# A minibinder against a bacterial AraC effector-binding domain

The binder covered a surface formed by a helix rich in aromatic side chains and the loops around it. The target was a bacterial AraC effector-binding domain-containing protein, and the binder a 69-residue miniprotein with two strands and two helices. All structures and effects on binding were computed, and none was tested by experiment.

Target sequence: MLEPITITTEELINQRIIYVRFRGSYIEFRKQSRKLFKELFEFATAHNLIIPDETKVLTIYDDNPFITDGKNLRTSVAMTLSDDAKVIESGTICESSISGKFGVGHFELSAAQYGEAWQYMYQEWLFNDQAKPRDAVPFEMYLTEPAKNMRDKSLTDIYIPIL

Starting binder: MEEVLAAMDRDGELVVIPLPRSMTDEQVRKLREALIEKARRRGGEEAARAVEEANREFDEYMERLSRER

Predicted complex (target, then binder):
């Protein structure tokens, strides 16, 4: 039975990111995600934006499904920036920031466990009277490289926006 | 395709939040059922129906968009 290592409440204040947005179904995203992360990584490397053990990689679930059908949904792959990073947006690479309060589930996951982790955070934490959801986008943060197979595990944080 | 979740928050207000795409349809179904039952336990059939209808309205809306394309 999957459970988080711990759950914390954290507030982000103008956490800068760069991102590449993908538009399309989740199946199409899965096929293209490696290319998107590669594009992001190449940009970050070329501009000296990667700080070992500090830079984090994210998947951000950007869209409100009431407005957008499945083939037009947006998912972003992103990296954090340090406060002193200098970025000029180029091509498909954009800059933004993340702010606000989050419930954060800290997990160790295999590739098959990401859905189970989200289910835990909604069912056993958020809607078990722990917090009120805030109208903002949730995301995954990968503290180590995401697991690629059923045997490998990674440290992954799940961020749920709360009030 | 189920990309939102309707539920009652701790104050009994109906909220709609995004679901991550990494969840399977079966996981989403189980989650929705659990939250409907939680709403029933806290606010009776009226609360359960409100949650159930919110989830259904989204599914019907998405089906309409698919057929109109």

The target helix presented W118, Y122 and F127, followed by a loop bearing the charged D129 and K132. Target Y26, Y61, P65 and F66 supplied further nonpolar surface. Each design was made from the best one so far, called the parent.

## 1. R21Y

R21Y, when placed in the parent, seemed inconsequential for predicted binding. In the loop after the binder's second strand, arginine had hydrogen-bonded to target T75 and the G24 backbone. Tyrosine gave up those bonds, kept contact with Y26 and L73, and reached target Y61, while binder P18 lost its backbone bond to Y122. Aromatic packing may have offset the lost bonds. The parent was retained.

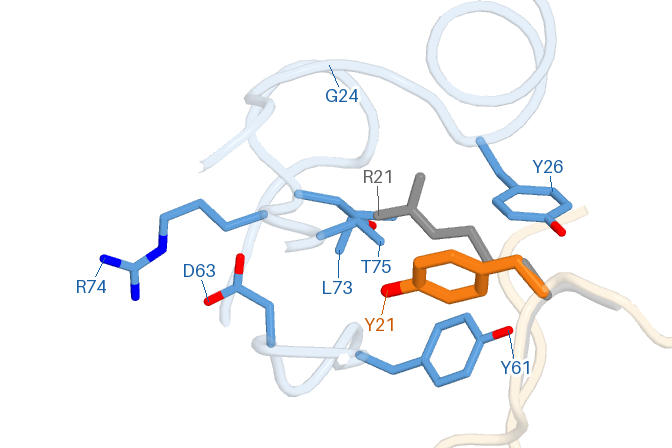
R21Y, with the old side chain gray, the new one orange, and target residues including G24, Y26, Y61 and T75 blue. Only one of the repeated predictions is pictured each time, with dashes for its possible hydrogen bonds; a bond that most other predictions lack is treated as absent in the text.

## 2. V4G, D11Y and K38H

What V4G, D11Y and K38H produced was weaker predicted binding. In the parent, V4 had rested against target P65 and F66, D11 had formed a salt bridge with K132, and K38 had lain against F127. The design could not be placed reliably and was dropped. Lost packing or lost charge could have contributed.

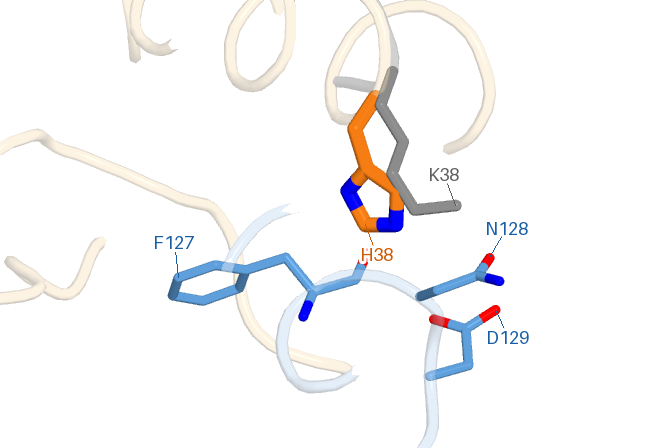
K38H, overlaid on the parent's pose, with target F127, N128 and D129.

## 3. V4Y

When V4Y was introduced into the parent, predicted binding held steady. Valine in the first strand had touched target P65 and F66, whereas tyrosine met only P65. Aromatic rings sit well against proline, which perhaps compensated for the lost contact. The parent stayed unchanged.

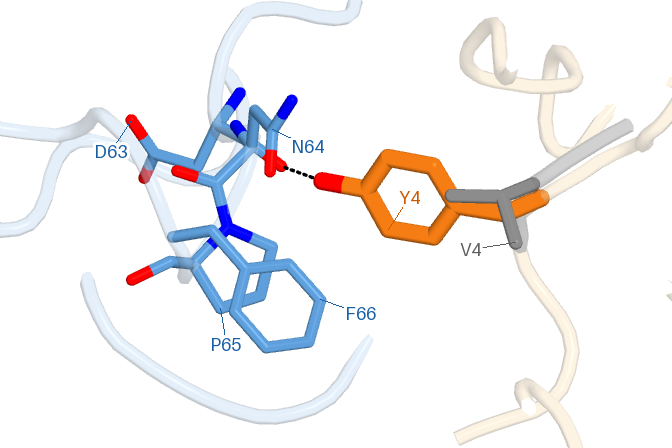
V4Y with target D63, N64, P65 and F66.

## 4. M23N

M23N was predicted to weaken binding and was not kept. From the loop before the binder's first helix, methionine had reached target G115, W118 and Q119. No dependable complex emerged for asparagine, but its short, polar amide was probably a poor substitute for a flexible, nonpolar chain beside tryptophan.

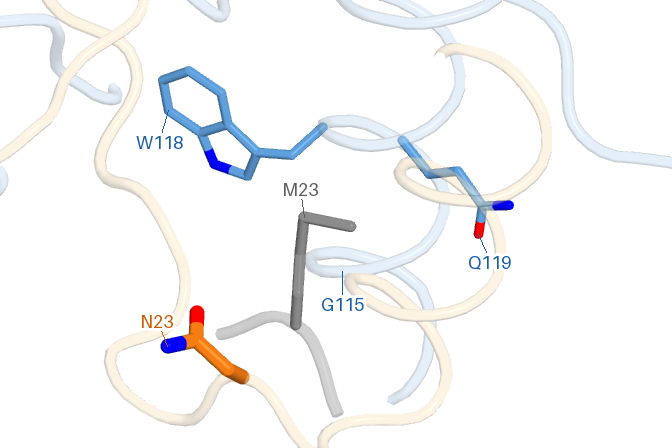
M23N, overlaid on the parent's pose, with target G115, W118 and Q119.

## 5. V4Y, R21Y and S66Y

Together, V4Y, R21Y and S66Y appeared highly favorable to predicted binding, and this design became the parent. Where valine had met target P65 and F66, Y4 lay against D63, P65 and L73 and hydrogen-bonded to the D63 backbone. Binder Y21 traded arginine's hydrogen bonds for a place among target Y26, F29, R30 and Y61, with a backbone bond to R30. Binder E3 and L19 also engaged Y26.

In the second helix, S66 had made no stable contact, and Y66 only grazed target S25, G70 and L73. Since V4Y and R21Y had each been neutral alone, the gain arose from S66Y or from some combination of the mutations.

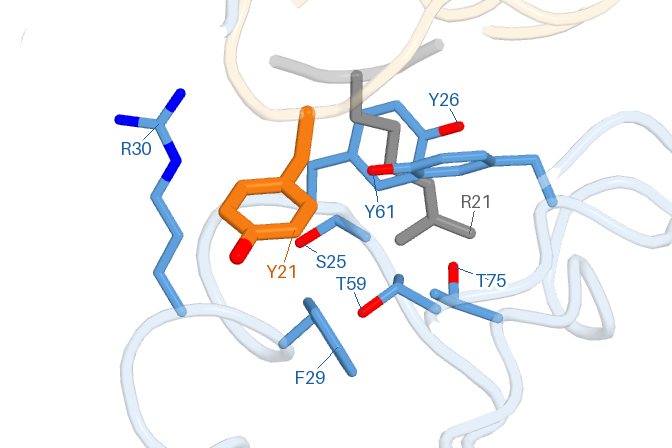
R21Y with target Y26, F29, R30 and Y61.

## 6. A7W

What A7W produced was much weaker predicted binding, so the parent stood. Alanine in the first strand had sat against target F127, and the tryptophan design found no well-defined position on the target. A space suited to a methyl group probably could not admit an indole ring.

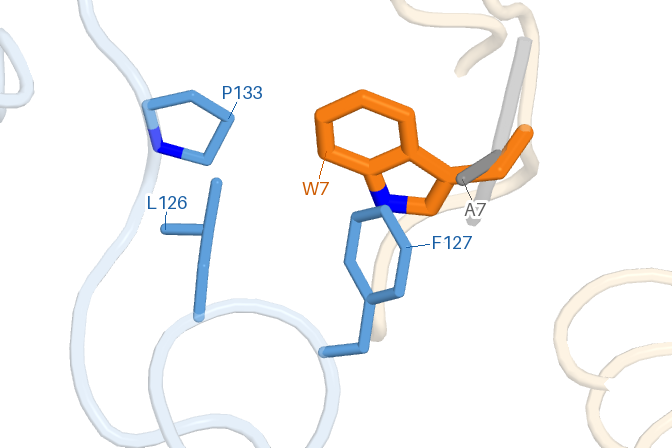
A7W with target L126, F127 and P133.

## 7. P18I, M23Y and M62H

When P18I, M23Y and M62H were introduced, predicted binding declined sharply. Binder P18 had contacted target Y61 and P138 and made a backbone hydrogen bond to Y122, while M23 had lain by W118 and M62 by G70. The design lacked a reliable pose and was discarded. Losing proline's backbone restraint or crowding W118 might have been responsible.

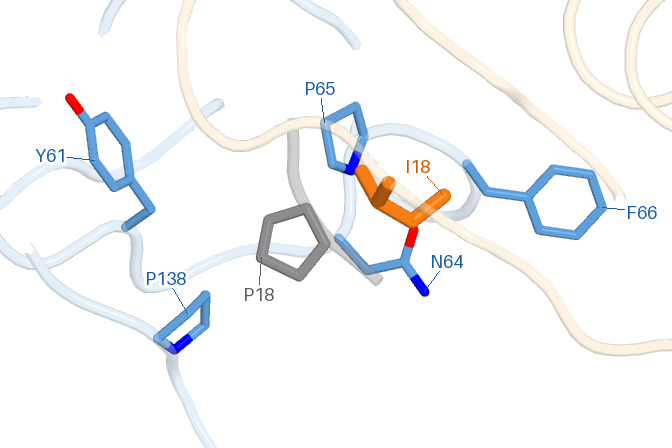
P18I with target Y61, P65, F66 and P138.

## 8. E3Y, P20V and A34N

E3Y, P20V and A34N were predicted to weaken binding greatly and were not carried forward. Binder E3 had hydrogen-bonded to the backbone of target Y26, P20 had nestled against Y61 and W118, and A34 had touched Q123. The new contacts could not be established. Valine may have reshaped the binder's loop, though its effect was not isolated.

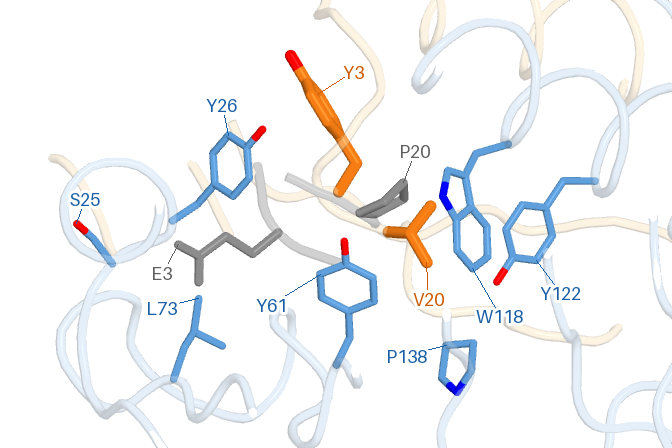
P20V and E3Y with target Y26, Y61, W118 and Y122.

## 9. L35Y

L35Y, when placed in the parent, seemed strongly unfavorable to predicted binding. Leucine in the first helix had leaned on target F127. Tyrosine kept that contact and added hydrogen bonds to the backbones of Y122 and F127, but binder A7 lost touch with F127. The larger ring may have cost more in neighboring packing than its hydroxyl repaid. Leucine was retained.

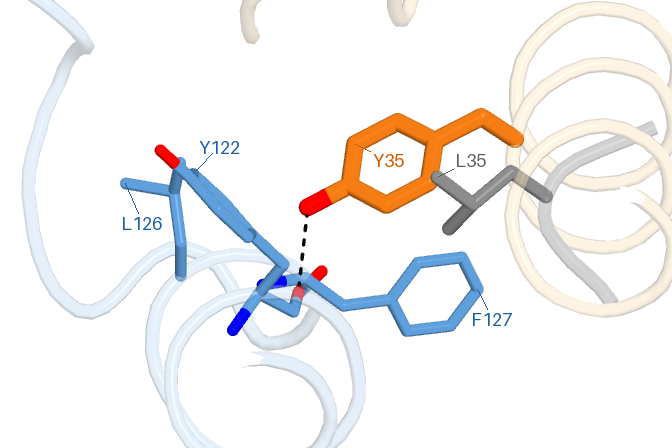
L35Y with target Y122, L126 and F127.

## 10. R10P, E13S and L35S

What R10P, E13S and L35S produced was far weaker predicted binding, and the parent remained. Binder R10 had lain along target D129 and A131, E13 had paired with K132, and L35 had covered F127. No trustworthy pose was obtained. Serine could supply neither the charge nor the nonpolar bulk it replaced, and proline may have strained the turn between the strands.

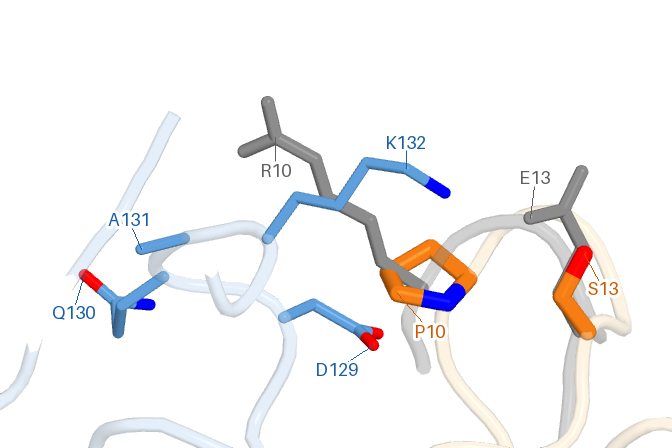
R10P and E13S, overlaid on the parent's pose, with target D129, A131 and K132.

## 11. L65K

When L65K was introduced, predicted binding improved, and the design became the parent. Leucine in the second helix had skimmed target D69, G70 and K71, and lysine only brushed N72. Such light contacts did not explain the gain, although a charged side chain may have suited the edge of the interface.

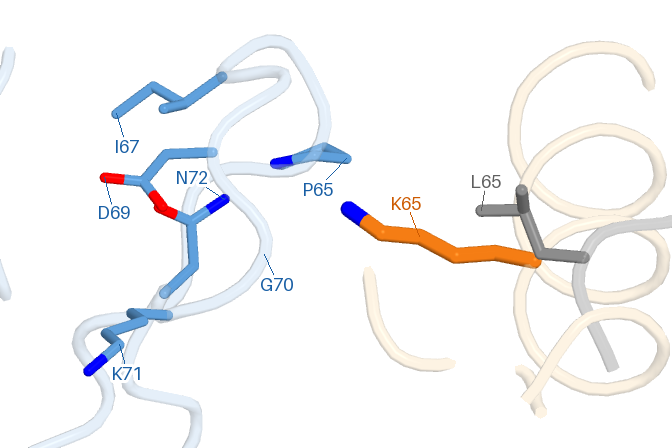
L65K with target D69, G70, K71 and N72.

## 12. L35Y

In the parent now carrying K65, L35Y was predicted to weaken binding greatly. Tyrosine again preserved leucine's contact with target F127 and bonded to the Y122 and F127 backbones. This time the binder shifted, its Y4 leaving target P65 and its L5 leaving F127. The repeated result suggested a poor fit that extra hydrogen bonds could not repair, and the mutation was dropped.

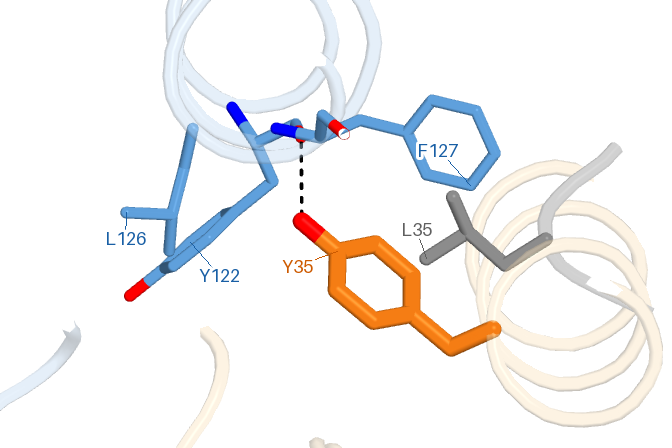
L35Y with target Y122, L126 and F127.

## 13. P20F, K38Q and F58W

P20F, K38Q and F58W appeared very unfavorable to predicted binding and were not kept. Binder P20 had fitted against target Y61 and W118, K38 had touched F127 and hydrogen-bonded to N128, and F58 had met P65. With the new placement uncertain, crowding by either larger ring was only one possible explanation.

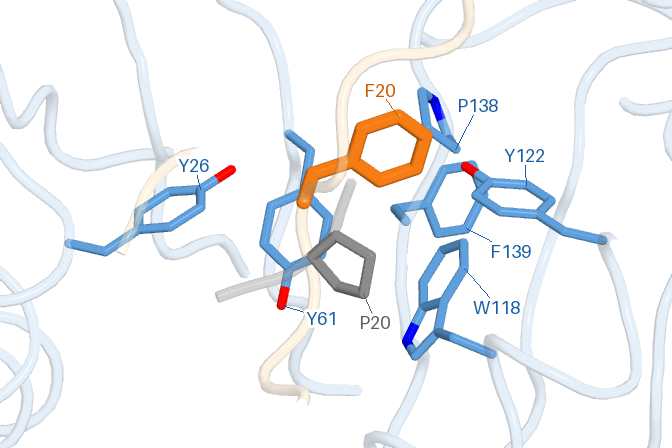
P20F, overlaid on the parent's pose, with target Y61, W118, Y122 and P138.

## 14. L5Q, D11P and R69L

What L5Q, D11P and R69L produced was a large loss of predicted binding, leaving the parent in place. Binder L5 had contacted target Y122 and F127, D11 had paired with K132, and the terminal R69 had no consistent partner. No convincing complex formed in the model. Placing an amide beside the aromatic rings and removing a salt bridge were both plausible costs.

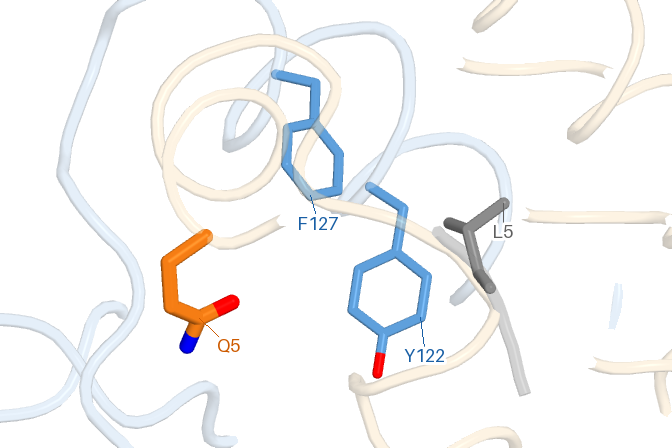
L5Q, overlaid on the parent's pose, with target Y122 and F127.

## 15. D11Q, I17W and Q27Y

When D11Q, I17W and Q27Y were introduced, predicted binding fell steeply. Binder D11 had offered its charge to target K132, I17 in the second strand had sat against Y122 and F127, and Q27 had approached G115. The design could not be positioned with confidence and was set aside. The new rings may have been too bulky, and glutamine could not preserve the salt bridge.

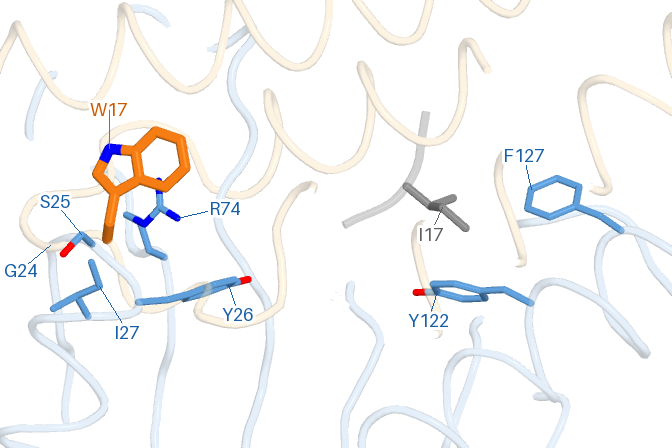
I17W, overlaid on the parent's pose, with target Y26, Y122 and F127.

## 16. K30E, F58L and K65L

K30E, F58L and K65L were predicted to strengthen binding, and this design became the parent. In the first helix, K30 had scarcely reached target Q119, whereas E30 hydrogen-bonded to it. In the second, F58 had met target P65, whereas L58 met both P65 and F66, and binder M62 also settled on P65. Position 65 of the binder returned to leucine, exchanging a faint contact with N72 for one with K71.

A carboxylate accepting a bond from glutamine and a closer nonpolar fit could each have helped, but neither was tested alone.

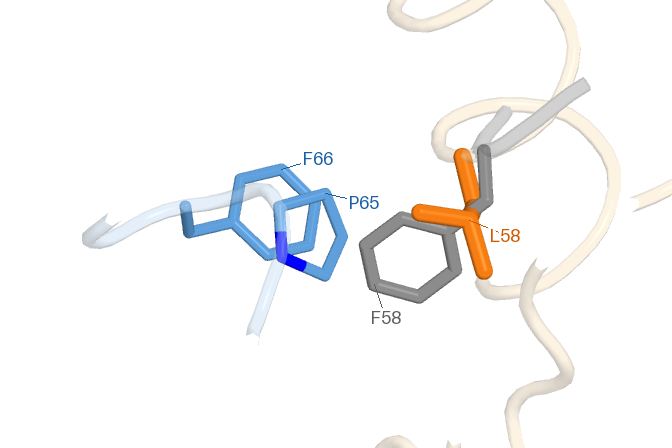
F58L with target P65 and F66.

## 17. V16E, Q27I and R42K

V16E, Q27I and R42K seemed strongly unfavorable to predicted binding, and the parent was kept. Valine in the second strand had rested on target P65 and F66, but glutamate made no lasting contact. The binder shifted, and its Y4 left D63 and P65. Binder I27 still touched G115 and Q119, and K42 preserved the salt bridge with D129. A charge facing the nonpolar patch was thus the likeliest cause, though unproven.

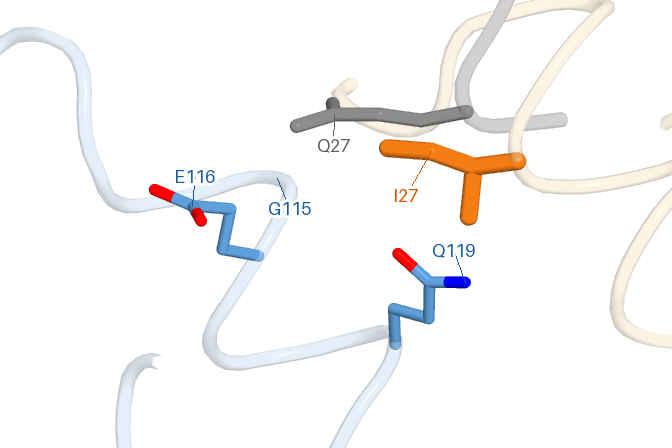
Q27I with target G115, E116 and Q119.

## 18. P20W, M23Q and R42H

What P20W, M23Q and R42H produced was much weaker predicted binding, and they were not adopted. Binder P20 and M23 had both contacted target W118, and R42 had paired with D129. The design had no reliable bound arrangement. Added bulk and polarity beside W118, or the loss of a full positive charge, could each have mattered.

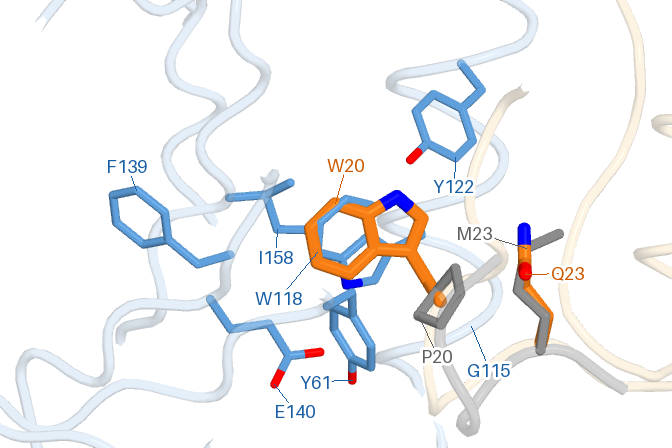
P20W and M23Q, overlaid on the parent's pose, with target Y61, G115, W118 and Y122.

## The final design and what the target favored

Design 16 was the best overall, with far better predicted binding than the start and a confidently modeled interface. It carried V4Y, R21Y, K30E, F58L and S66Y.

Final binder: MEEYLAAMDRDGELVVIPLPYSMTDEQVRELREALIEKARRRGGEEAARAVEEANRELDEYMERLYRER

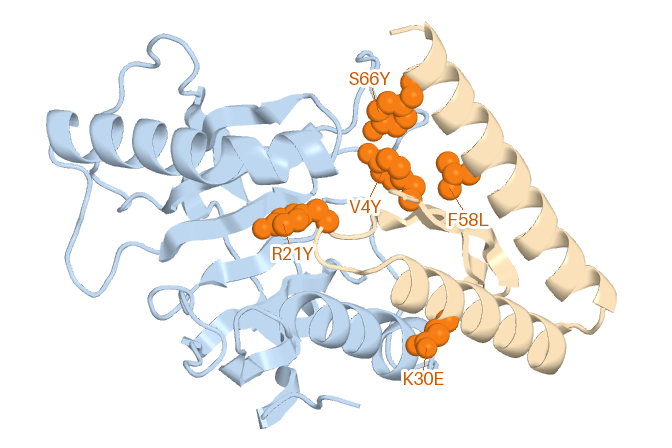
The final complex, with the target pale blue, the binder pale orange and the side chains that differ from the start as orange spheres.

The predictions favored closely fitted nonpolar side chains against the target's aromatic residues: binder A7, V15, I17 and L35 around F127, prolines at 18 and 20 against target Y61, and M23 beside W118. Binder V16 and L58 covered target P65 and F66. Tyrosines at binder positions 4, 21 and 66 were favored as a set, with Y4 bonding to the D63 backbone and Y21 lying among target Y26, F29 and Y61. At the polar margin, binder D9 and D11 paired with K132, R42 with D129, and E30 with Q119.

The clearest things to avoid, according to the single-mutation predictions, were tryptophan at binder position 7, tyrosine at 35 and asparagine at 23. Combined mutations also argued, less directly, against a charge at 16, replacement of either proline, and removal of the salt bridges. Around F127, the models favored preserving the nonpolar fit over gaining hydrogen bonds with a larger side chain.